User: How can an antibody grip a site made mostly of loops, where methionine, prolines and small polar residues lie beside charged side chains? The target is a DNA-binding protein H-NS-like C-terminal domain-containing protein from Chromatiales.

Target sequence: MSQFDVKNLSADELKKLVNDAEQALRERSKQRVMELRREAEALANELNTSVADIFGLEKGSKQAGKKLPAKYMNPANPSQTWSGRGKRPNWLVDELNKGKKLEDFRI

Starting antibody Fv: VH: EVQLVQSGAEVKKPGESLKISCKGSGYSFANYFIGWVRQMPGKGLEWMGIIFPDNSIIRYSPSFQGQVTISADKSISTAYLQWSSLKASDTAMYYCARLQYIGEVYISDIWGQGTMVTVSS VL: DIQMTQSPSTLSASVGDRVTITCRASQSISNSLAWYQQRPGKAPKLLIYKASILASGVPSRFSGSGSGTEFTLTISSLQPDDFATYYCQHFRFPGFRFTFGQGTKVEIK

Predicted starting complex, target first:
Amino acid sequence: MSQFDVKNLSADELKKLVNDAEQALRERSKQRVMELRREAEALANELNTSVADIFGLEKGSKQAGKKLPAKYMNPANPSQTWSGRGKRPNWLVDELNKGKKLEDFRI
Amino acid sequence: EVQLVQSGAEVKKPGESLKISCKGSGYSFANYFIGWVRQMPGKGLEWMGIIFPDNSIIRYSPSFQGQVTISADKSISTAYLQWSSLKASDTAMYYCARLQYIGEVYISDIWGQGTMVTVSS
Amino acid sequence: DIQMTQSPSTLSASVGDRVTITCRASQSISNSLAWYQQRPGKAPKLLIYKASILASGVPSRFSGSGSGTEFTLTISSLQPDDFATYYCQHFRFPGFRFTFGQGTKVEIK
Repeated sequence: MSQFDVKNLSADELKKLVNDAEQALRERSKQRVMELRREAEALANELNTSVADIFGLEKGSKQAGKKLPAKYMNPANPSQTWSGRGKRPNWLVDELNKGKKLEDFRI
Repeated sequence: EVQLVQSGAEVKKPGESLKISCKGSGYSFANYFIGWVRQMPGKGLEWMGIIFPDNSIIRYSPSFQGQVTISADKSISTAYLQWSSLKASDTAMYYCARLQYIGEVYISDIWGQGTMVTVSS
Repeated sequence: DIQMTQSPSTLSASVGDRVTITCRASQSISNSLAWYQQRPGKAPKLLIYKASILASGVPSRFSGSGSGTEFTLTISSLQPDDFATYYCQHFRFPGFRFTFGQGTKVEIK
């Protein structure tokens, strides 16, 4: 346990302490935001919808459609998904060019 | 080297909750589906559902939809099977298995040792 | 959905016997069929996938054949470790359809 008496620190020591504290607070905030994002994405997947839909945000973004909710998946690499909205991802275009059909990837 | 290790046997009463685990080691856990299989005493194998830990894609067998919850924590390479309220009919051996995609099919190439769950008054 | 029916449900055999187990699908599944072995008190083990391909480390006395709706698992010369229950399994993607047969128990005569 550190017991600092800030009244006895030099000006440079105080500046370092403040900077270190601010950095720690920013890191906690980043971690909390990441946790909340993971929870929202998990709920959206469970409900077969998007994070935007859960929070009542209307979006026409291709970015939102690509991530949530996934409708298609590459069975050889299930991290590669597509919502069915927006531009077809490269992995899907590549598979379609090989003669596969879109319905071969439907979750 | 590659293995799935399941949590120990459970003895429970009807109405209690339960969460059993399946920990993978020796491979990139998050990059393979994990499936859950039930085997009631003296009976055959039944698929319950699957999860892809990297992105939480989950699919349940119709018979188990709404009956159990499948989840994973990829940071500790662990998948879970969970009941909110156990019934005596949940008495069974439960296996987890890794699904490998090979030759345009999924196969269960690595299996956990099983978790016996006994639910009785 | 696709149903998988195995026959026989139980068979008695002696070491050295040739054993054949049949799995019938209610619809054509092409060659999308796997076979699993489960010894008493043990987890299942993959034997064969795509109807006829041996999994790594499986002895050559095991073989699989068939396509469409009729499939067989054959053990050319039964060994003591082969007294177990055998399951056929169909998997289908897209749609994540998994179906096991009811199992065939191979017992010592």

Advisor: It has to cover the nonpolar patches while leaving polar groups with partners or access to water. All structures and outcomes here are computed, with binding effects predicted from modelled interfaces rather than measured. Numbering is sequential along each chain.

User: What about heavy-chain Phe33→Gln with light-chain Pro94→Ala/Phe96→Tyr?

Advisor: Heavy-chain Phe33 rests on target Met73 and Pro78, light-chain Pro94 on target Asp104, and light-chain Phe96 on target Met73 and Ile107. The mutant ranks far lower, with no reliable binding mode. Added polarity around the methionine may be costly, but no substitution is isolated.

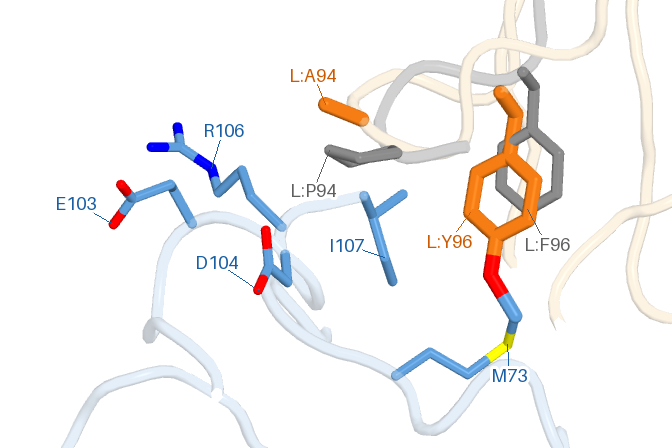
Light-chain Pro94→Ala/Phe96→Tyr near target Met73, Asp104 and Ile107, with old side chains gray, new ones orange and target residues blue. Each close-up shows one of several predicted models, with close polar atoms joined by dashes; the text counts only contacts that most of the models share.

User: And heavy-chain Tyr106→Arg?

Advisor: This tyrosine lies against target Pro75 and hydrogen-bonds to its backbone. The modelled interface deteriorates sharply, and the antibody finds no dependable position. Arginine can donate hydrogen bonds, but its flexible, charged chain probably cannot replace an aromatic ring against proline.

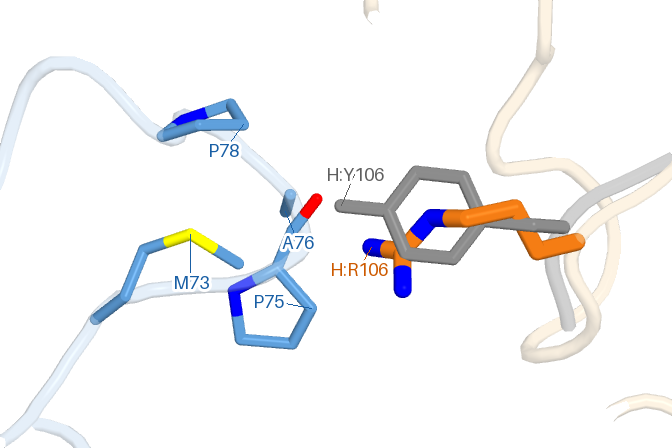
Heavy-chain Tyr106→Arg, overlaid on the earlier pose, near target Pro75.

User: What does heavy-chain Asn31→Lys do?

Advisor: The asparagine only grazes target Ser79. The substitution is predicted to boost binding, making this the best design so far. The antibody shifts and lysine hydrogen-bonds to that serine, plausibly thanks to its longer reach.

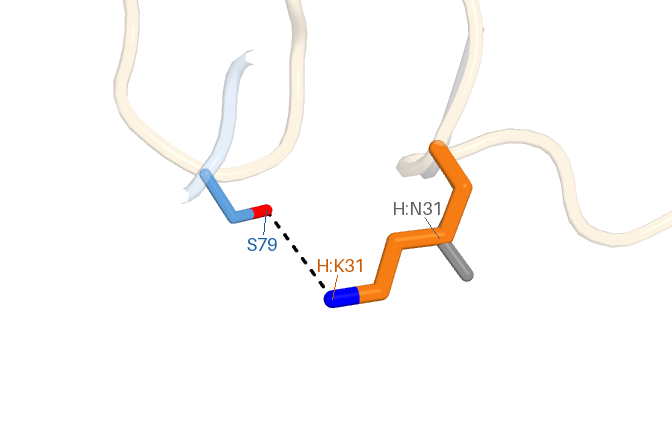
Heavy-chain Asn31→Lys beside target Ser79, with the old binder overlaid on the new pose.

User: How does heavy-chain Tyr101→Ile/Tyr106→Glu fare?

Advisor: Tyr101 covers target Pro75 and Ala76, while Tyr106 holds Pro75 by packing and a hydrogen bond. The calculation strongly disfavors the pair and yields no trustworthy arrangement. Stripping both rings from the proline is a likely cause, though their shares cannot be separated.

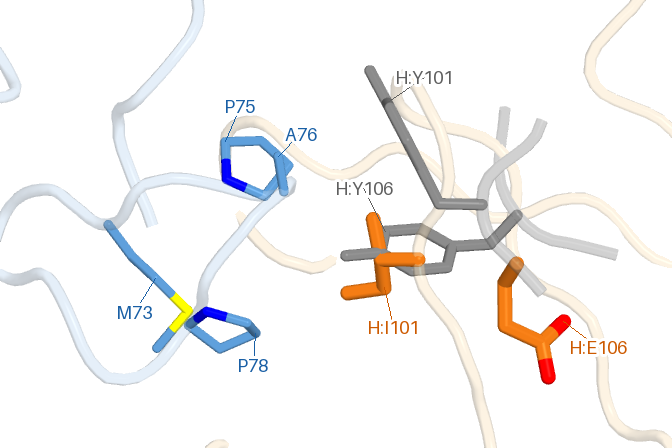
Heavy-chain Tyr101→Ile/Tyr106→Glu near target Pro75 and Ala76.

User: What happens with heavy-chain Asn55→Leu?

Advisor: Asn55 hydrogen-bonds to the backbone of target Pro78. The mutant ranks lower than the best design so far. Leucine settles against target Ser79 in a shifted pose, heavy-chain Ile57 moves from target Met73 to Ile107, and light-chain Gly95 gains a backbone hydrogen bond to target Arg106 as light-chain Phe93 leaves it. In this setting, the gains apparently fail to cover the losses.

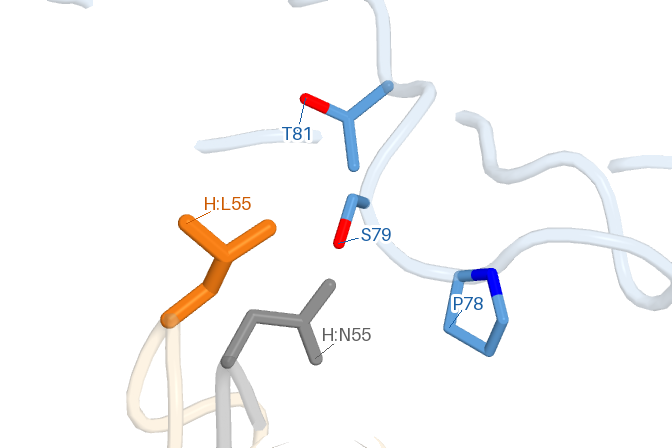
Heavy-chain Asn55→Leu beside target Pro78, Ser79 and Thr81.

User: And heavy-chain Tyr101→Trp?

Advisor: The tyrosine sits on target Pro75 and Ala76. The ranking is essentially unchanged, so tyrosine stays. Tryptophan covers the same residues, suggesting room for a larger ring, although heavy-chain Glu104 loses its salt bridge to target Lys100.

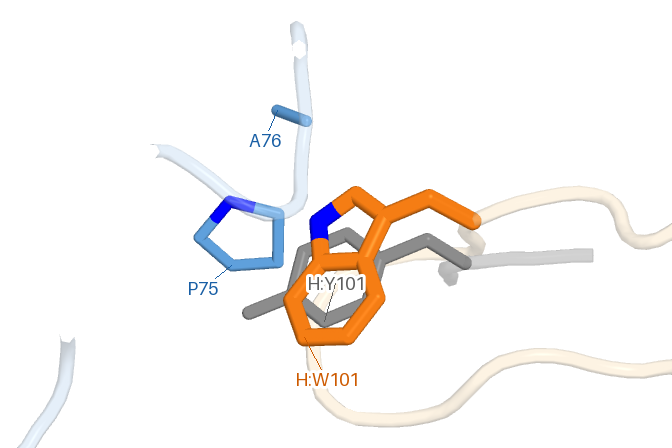
Heavy-chain Tyr101→Trp against target Pro75 and Ala76.

User: What of heavy-chain Phe52→Ile/Tyr101→Phe with light-chain Pro94→Lys?

Advisor: Heavy-chain Phe52 contacts target Pro78 and Ser79, heavy-chain Tyr101 target Pro75 and Ala76, and light-chain Pro94 target Asp104. Together, the substitutions are predicted to diminish binding greatly. The new phenylalanine keeps the tyrosine's contacts, but isoleucine reaches only Pro78 and lysine merely brushes target Arg106 and Ile107. Heavy-chain Ile57 and Arg59 also lose target Met73 and Ile107, respectively, so thinner packing overall may be responsible.

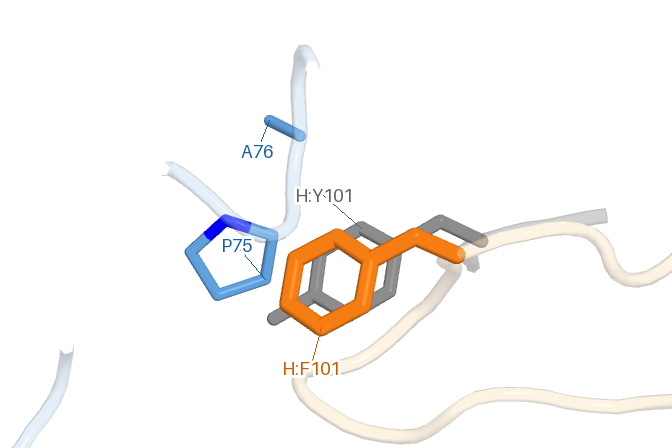
Heavy-chain Tyr101→Phe against target Pro75 and Ala76.

User: How about heavy-chain Asp54→Glu with light-chain Arg97→Thr?

Advisor: The aspartate hydrogen-bonds to target Ser79, and the arginine has no lasting contact. The calculation shows no real preference, and neither is kept. Glutamate preserves the bond, so either acid seems to serve. Heavy-chain Arg59 and light-chain Gly95 gain hydrogen bonds to the target backbone, perhaps offset by heavy-chain Phe52 slipping off Ser79.

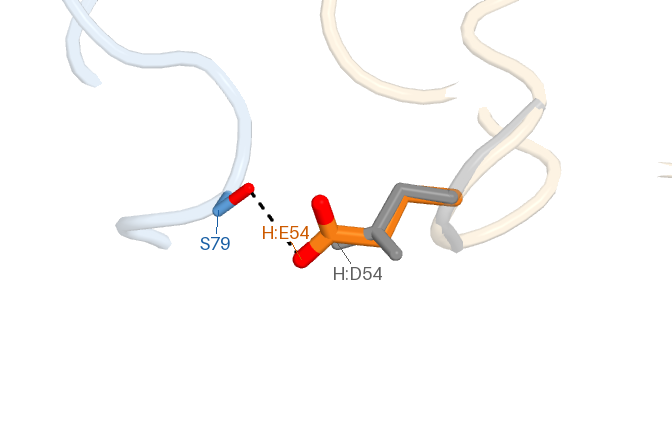
Heavy-chain Asp54→Glu beside target Ser79, with the old binder overlaid on the new pose.

User: And heavy-chain Tyr101→Trp/Ile102→Thr?

Advisor: Tyr101 lies over target Pro75 and Ala76, while Ile102 makes no persistent contact. This mutant ranks about level and is not adopted. Tryptophan again keeps the packing while the salt bridge to target Lys100 disappears. Threonine stays clear of the target, which probably explains why it adds nothing.

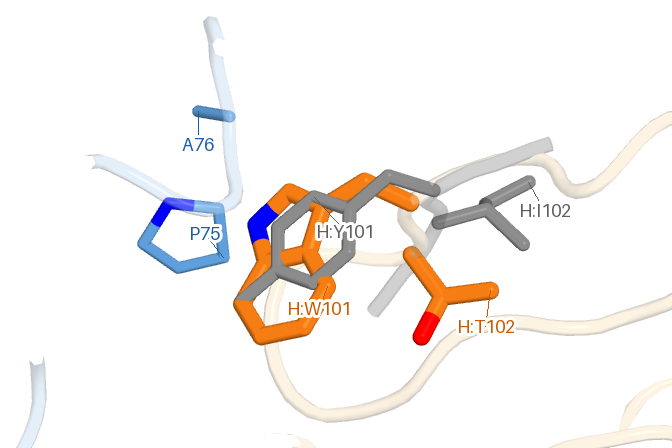
Heavy-chain Tyr101→Trp/Ile102→Thr near target Pro75 and Ala76.

User: What comes of heavy-chain Asn55→Leu with light-chain Pro94→Lys?

Advisor: The asparagine bonds to the backbone of target Pro78, and the proline touches target Asp104. The modelled interface deteriorates. Leucine meets target Ser79, lysine lies along target Arg106 without forming a salt bridge, and heavy-chain Arg59 loses target Ile107. Leucine alone also ranks lower, so lysine need not be the cause.

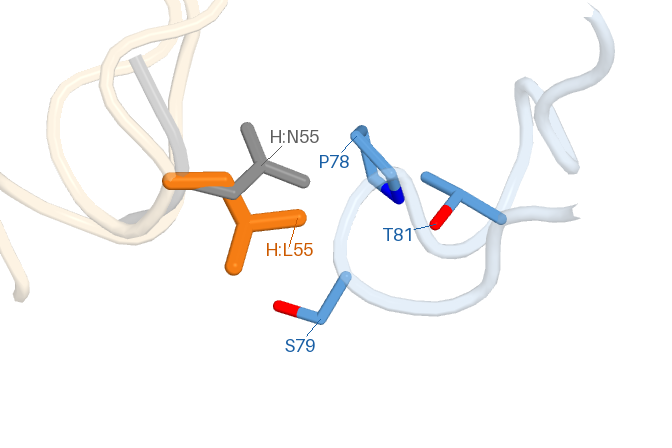
Heavy-chain Asn55→Leu near target Pro78, Ser79 and Thr81.

User: What about heavy-chain Phe33→Thr/Asn55→Gln?

Advisor: Phe33 spans target Met73 and Pro78, and Asn55 bonds to the Pro78 backbone. The pair is heavily disfavored by the calculation, leaving the antibody's placement uncertain. Threonine is probably too small to bridge those nonpolar residues, though glutamine may contribute to the loss.

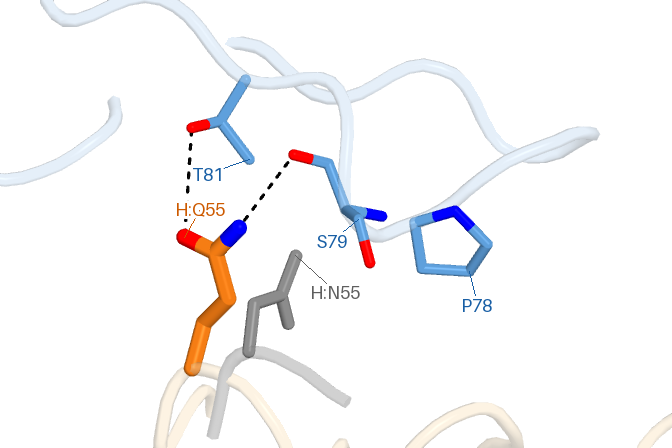
Heavy-chain Asn55→Gln near target Pro78, Ser79 and Thr81.

User: And heavy-chain Ile57→His?

Advisor: Isoleucine leans on target Met73. This substitution is predicted to diminish binding. Histidine touches both Met73 and target Ile107, while light-chain Phe93 trades target Arg106 for Asp104. A polar ring may suit these greasy neighbours poorly, even though it reaches more of them.

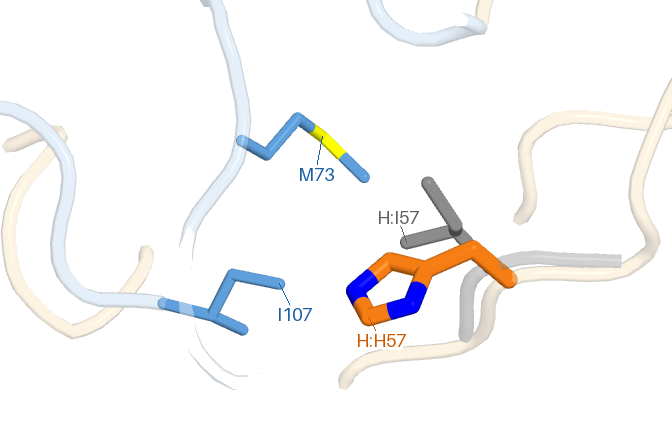
Heavy-chain Ile57→His near target Met73 and Ile107, with the old binder overlaid on the new pose.

User: How does heavy-chain Asn55→Leu do with light-chain Ser30→Thr/Phe96→Leu?

Advisor: Heavy-chain Asn55 bonds to the target Pro78 backbone, light-chain Ser30 has no stable contact, and light-chain Phe96 touches target Met73 and Ile107. The modelled interface improves, and all three carry into the best design so far.

Heavy-chain Leu55 meets Ser79 on the target, light-chain Leu96 keeps only Ile107, and the threonine stays out of contact. As with Leu55 alone, heavy-chain Ile57 gains Ile107 and light-chain Gly95 bonds to target Arg106 as light-chain Phe93 leaves it. The smaller residue at light-chain 96 might ease this arrangement, but the contacts do not clearly explain the reversal.

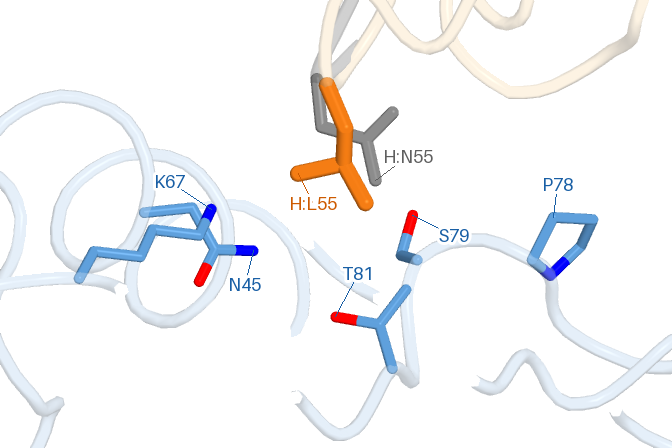
Heavy-chain Asn55→Leu near target Pro78, Ser79 and Thr81, with the old binder overlaid on the new pose.

User: What does heavy-chain Phe33→His do?

Advisor: The phenyl ring bridges target Met73 and Pro78. The mutant ranks lower. Histidine retains both contacts, so its greater polarity and smaller size are the likely drawbacks, consistent with the mutants carrying glutamine or threonine here.

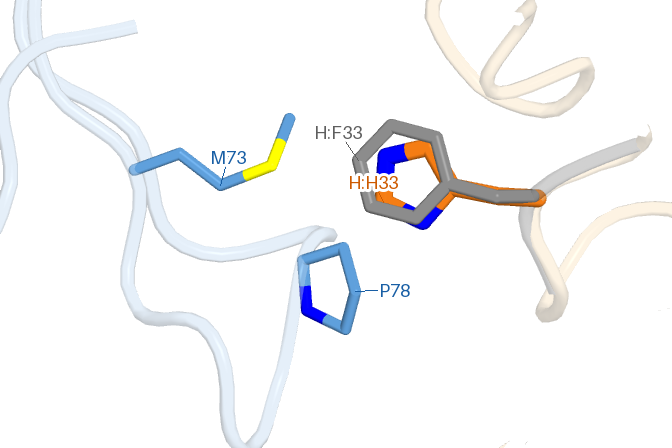
Heavy-chain Phe33→His against target Met73 and Pro78, with the old binder overlaid on the new pose.

User: And light-chain Pro94→Arg/Phe98→Ala?

Advisor: Pro94 abuts target Asp104, while Phe98 has no regular contact. The calculation favors the pair, which becomes the best design so far. Arginine forms a salt bridge with target Glu103 and lies against target Arg106 despite their like charges. Light-chain Phe93 regains Arg106, while the heavy-chain Ile57 contacts and the light-chain Gly95 bond disappear. The salt bridge, which lysine never makes here, plausibly helps, but the alanine could act indirectly without touching the target.

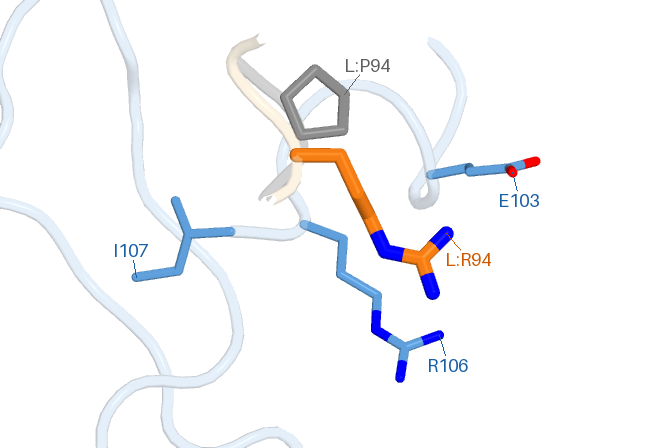
Light-chain Pro94→Arg near target Glu103, Arg106 and Ile107, with the old binder overlaid on the new pose.

User: What about heavy-chain Phe52→Gln/Arg59→Lys with light-chain Arg94→Gly?

Advisor: Heavy-chain Phe52 covers target Pro78 and Ser79, heavy-chain Arg59 skims target Ala70 and Ile107, and light-chain Arg94 pairs with target Glu103. The mutant ranks much lower, and no convincing complex emerges. Removing a ring and a salt bridge together may be too much, but the blame cannot be divided.

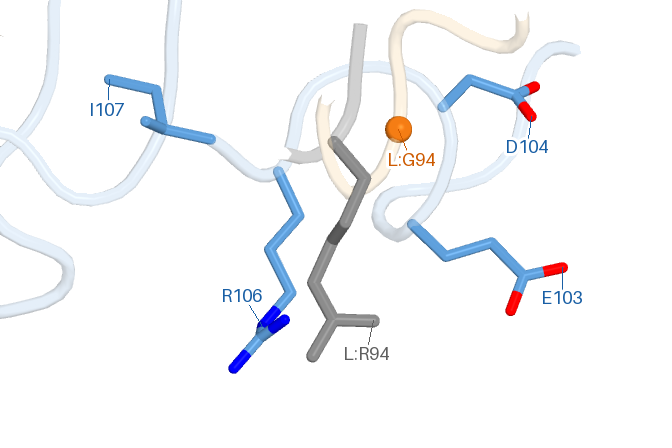
Light-chain Arg94→Gly near target Glu103 and Arg106.

User: And light-chain Ala55→Gln/Phe93→Leu?

Advisor: Ala55 makes no sustained contact, whereas Phe93 nestles among target Met73, Pro75, Phe105, Arg106 and Ile107. The calculation disfavors this pair. The pose shifts, and leucine loses Met73 and Arg106 while glutamine stays away from the target. The smaller side chain probably underfills this hollow, though it is not tested alone.

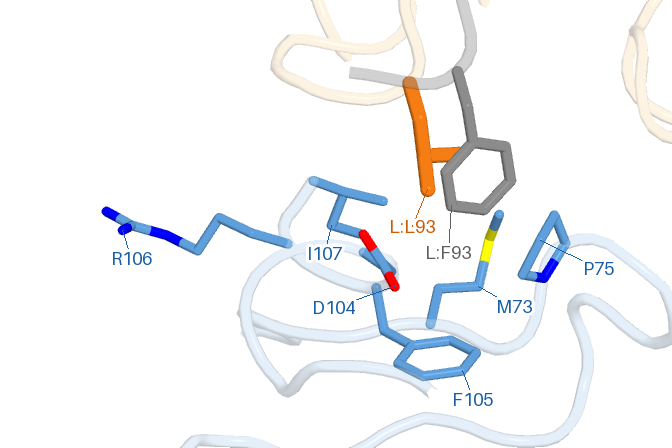
Light-chain Phe93→Leu among target Met73, Pro75, Phe105, Arg106 and Ile107.

User: Which design comes out best overall?

Advisor: It carries heavy-chain Asn31→Lys/Asn55→Leu and light-chain Ser30→Thr/Pro94→Arg/Phe96→Leu/Phe98→Ala. It ranks far higher than the start, and its predicted interface is moderately confident.

Final antibody Fv: VH: EVQLVQSGAEVKKPGESLKISCKGSGYSFAKYFIGWVRQMPGKGLEWMGIIFPDLSIIRYSPSFQGQVTISADKSISTAYLQWSSLKASDTAMYYCARLQYIGEVYISDIWGQGTMVTVSS VL: DIQMTQSPSTLSASVGDRVTITCRASQSITNSLAWYQQRPGKAPKLLIYKASILASGVPSRFSGSGSGTEFTLTISSLQPDDFATYYCQHFRFRGLRATFGQGTKVEIK

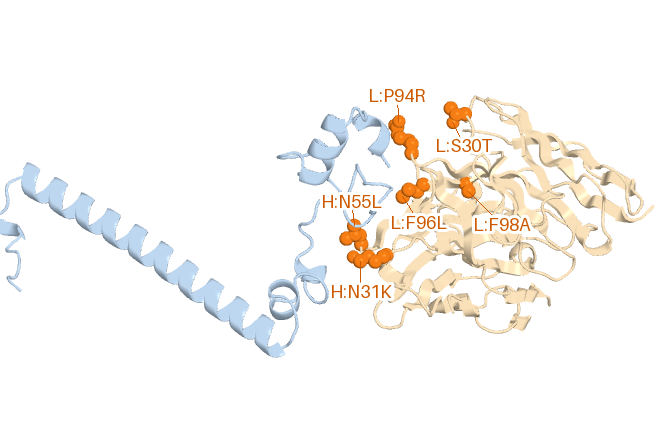
The whole final complex, with the target pale blue, the binder pale orange and side chains that differ from the start as orange spheres.

User: So what does this target want from a binder?

Advisor: The predictions favor aromatic cover for target Met73, Pro75 and Pro78. Single substitutions support phenylalanine at heavy-chain 33 and tyrosine at heavy-chain 106, while heavy-chain 101 accepts tyrosine or tryptophan. Phenylalanines at heavy-chain 52 and light-chain 93 also look valuable, on evidence from combined substitutions only.

Around that core, the calculation favors hydrogen bonds to target Ser79 from lysine at heavy-chain 31 and either acid at heavy-chain 54. Arginine at light-chain 94, reaching target Glu103, and leucines at heavy-chain 55 and light-chain 96 are favored in their particular combinations. The predictions argue against shrinking the core rings, putting polar or charged replacements against the methionine and prolines, or assuming that a substitution behaves alike in every background.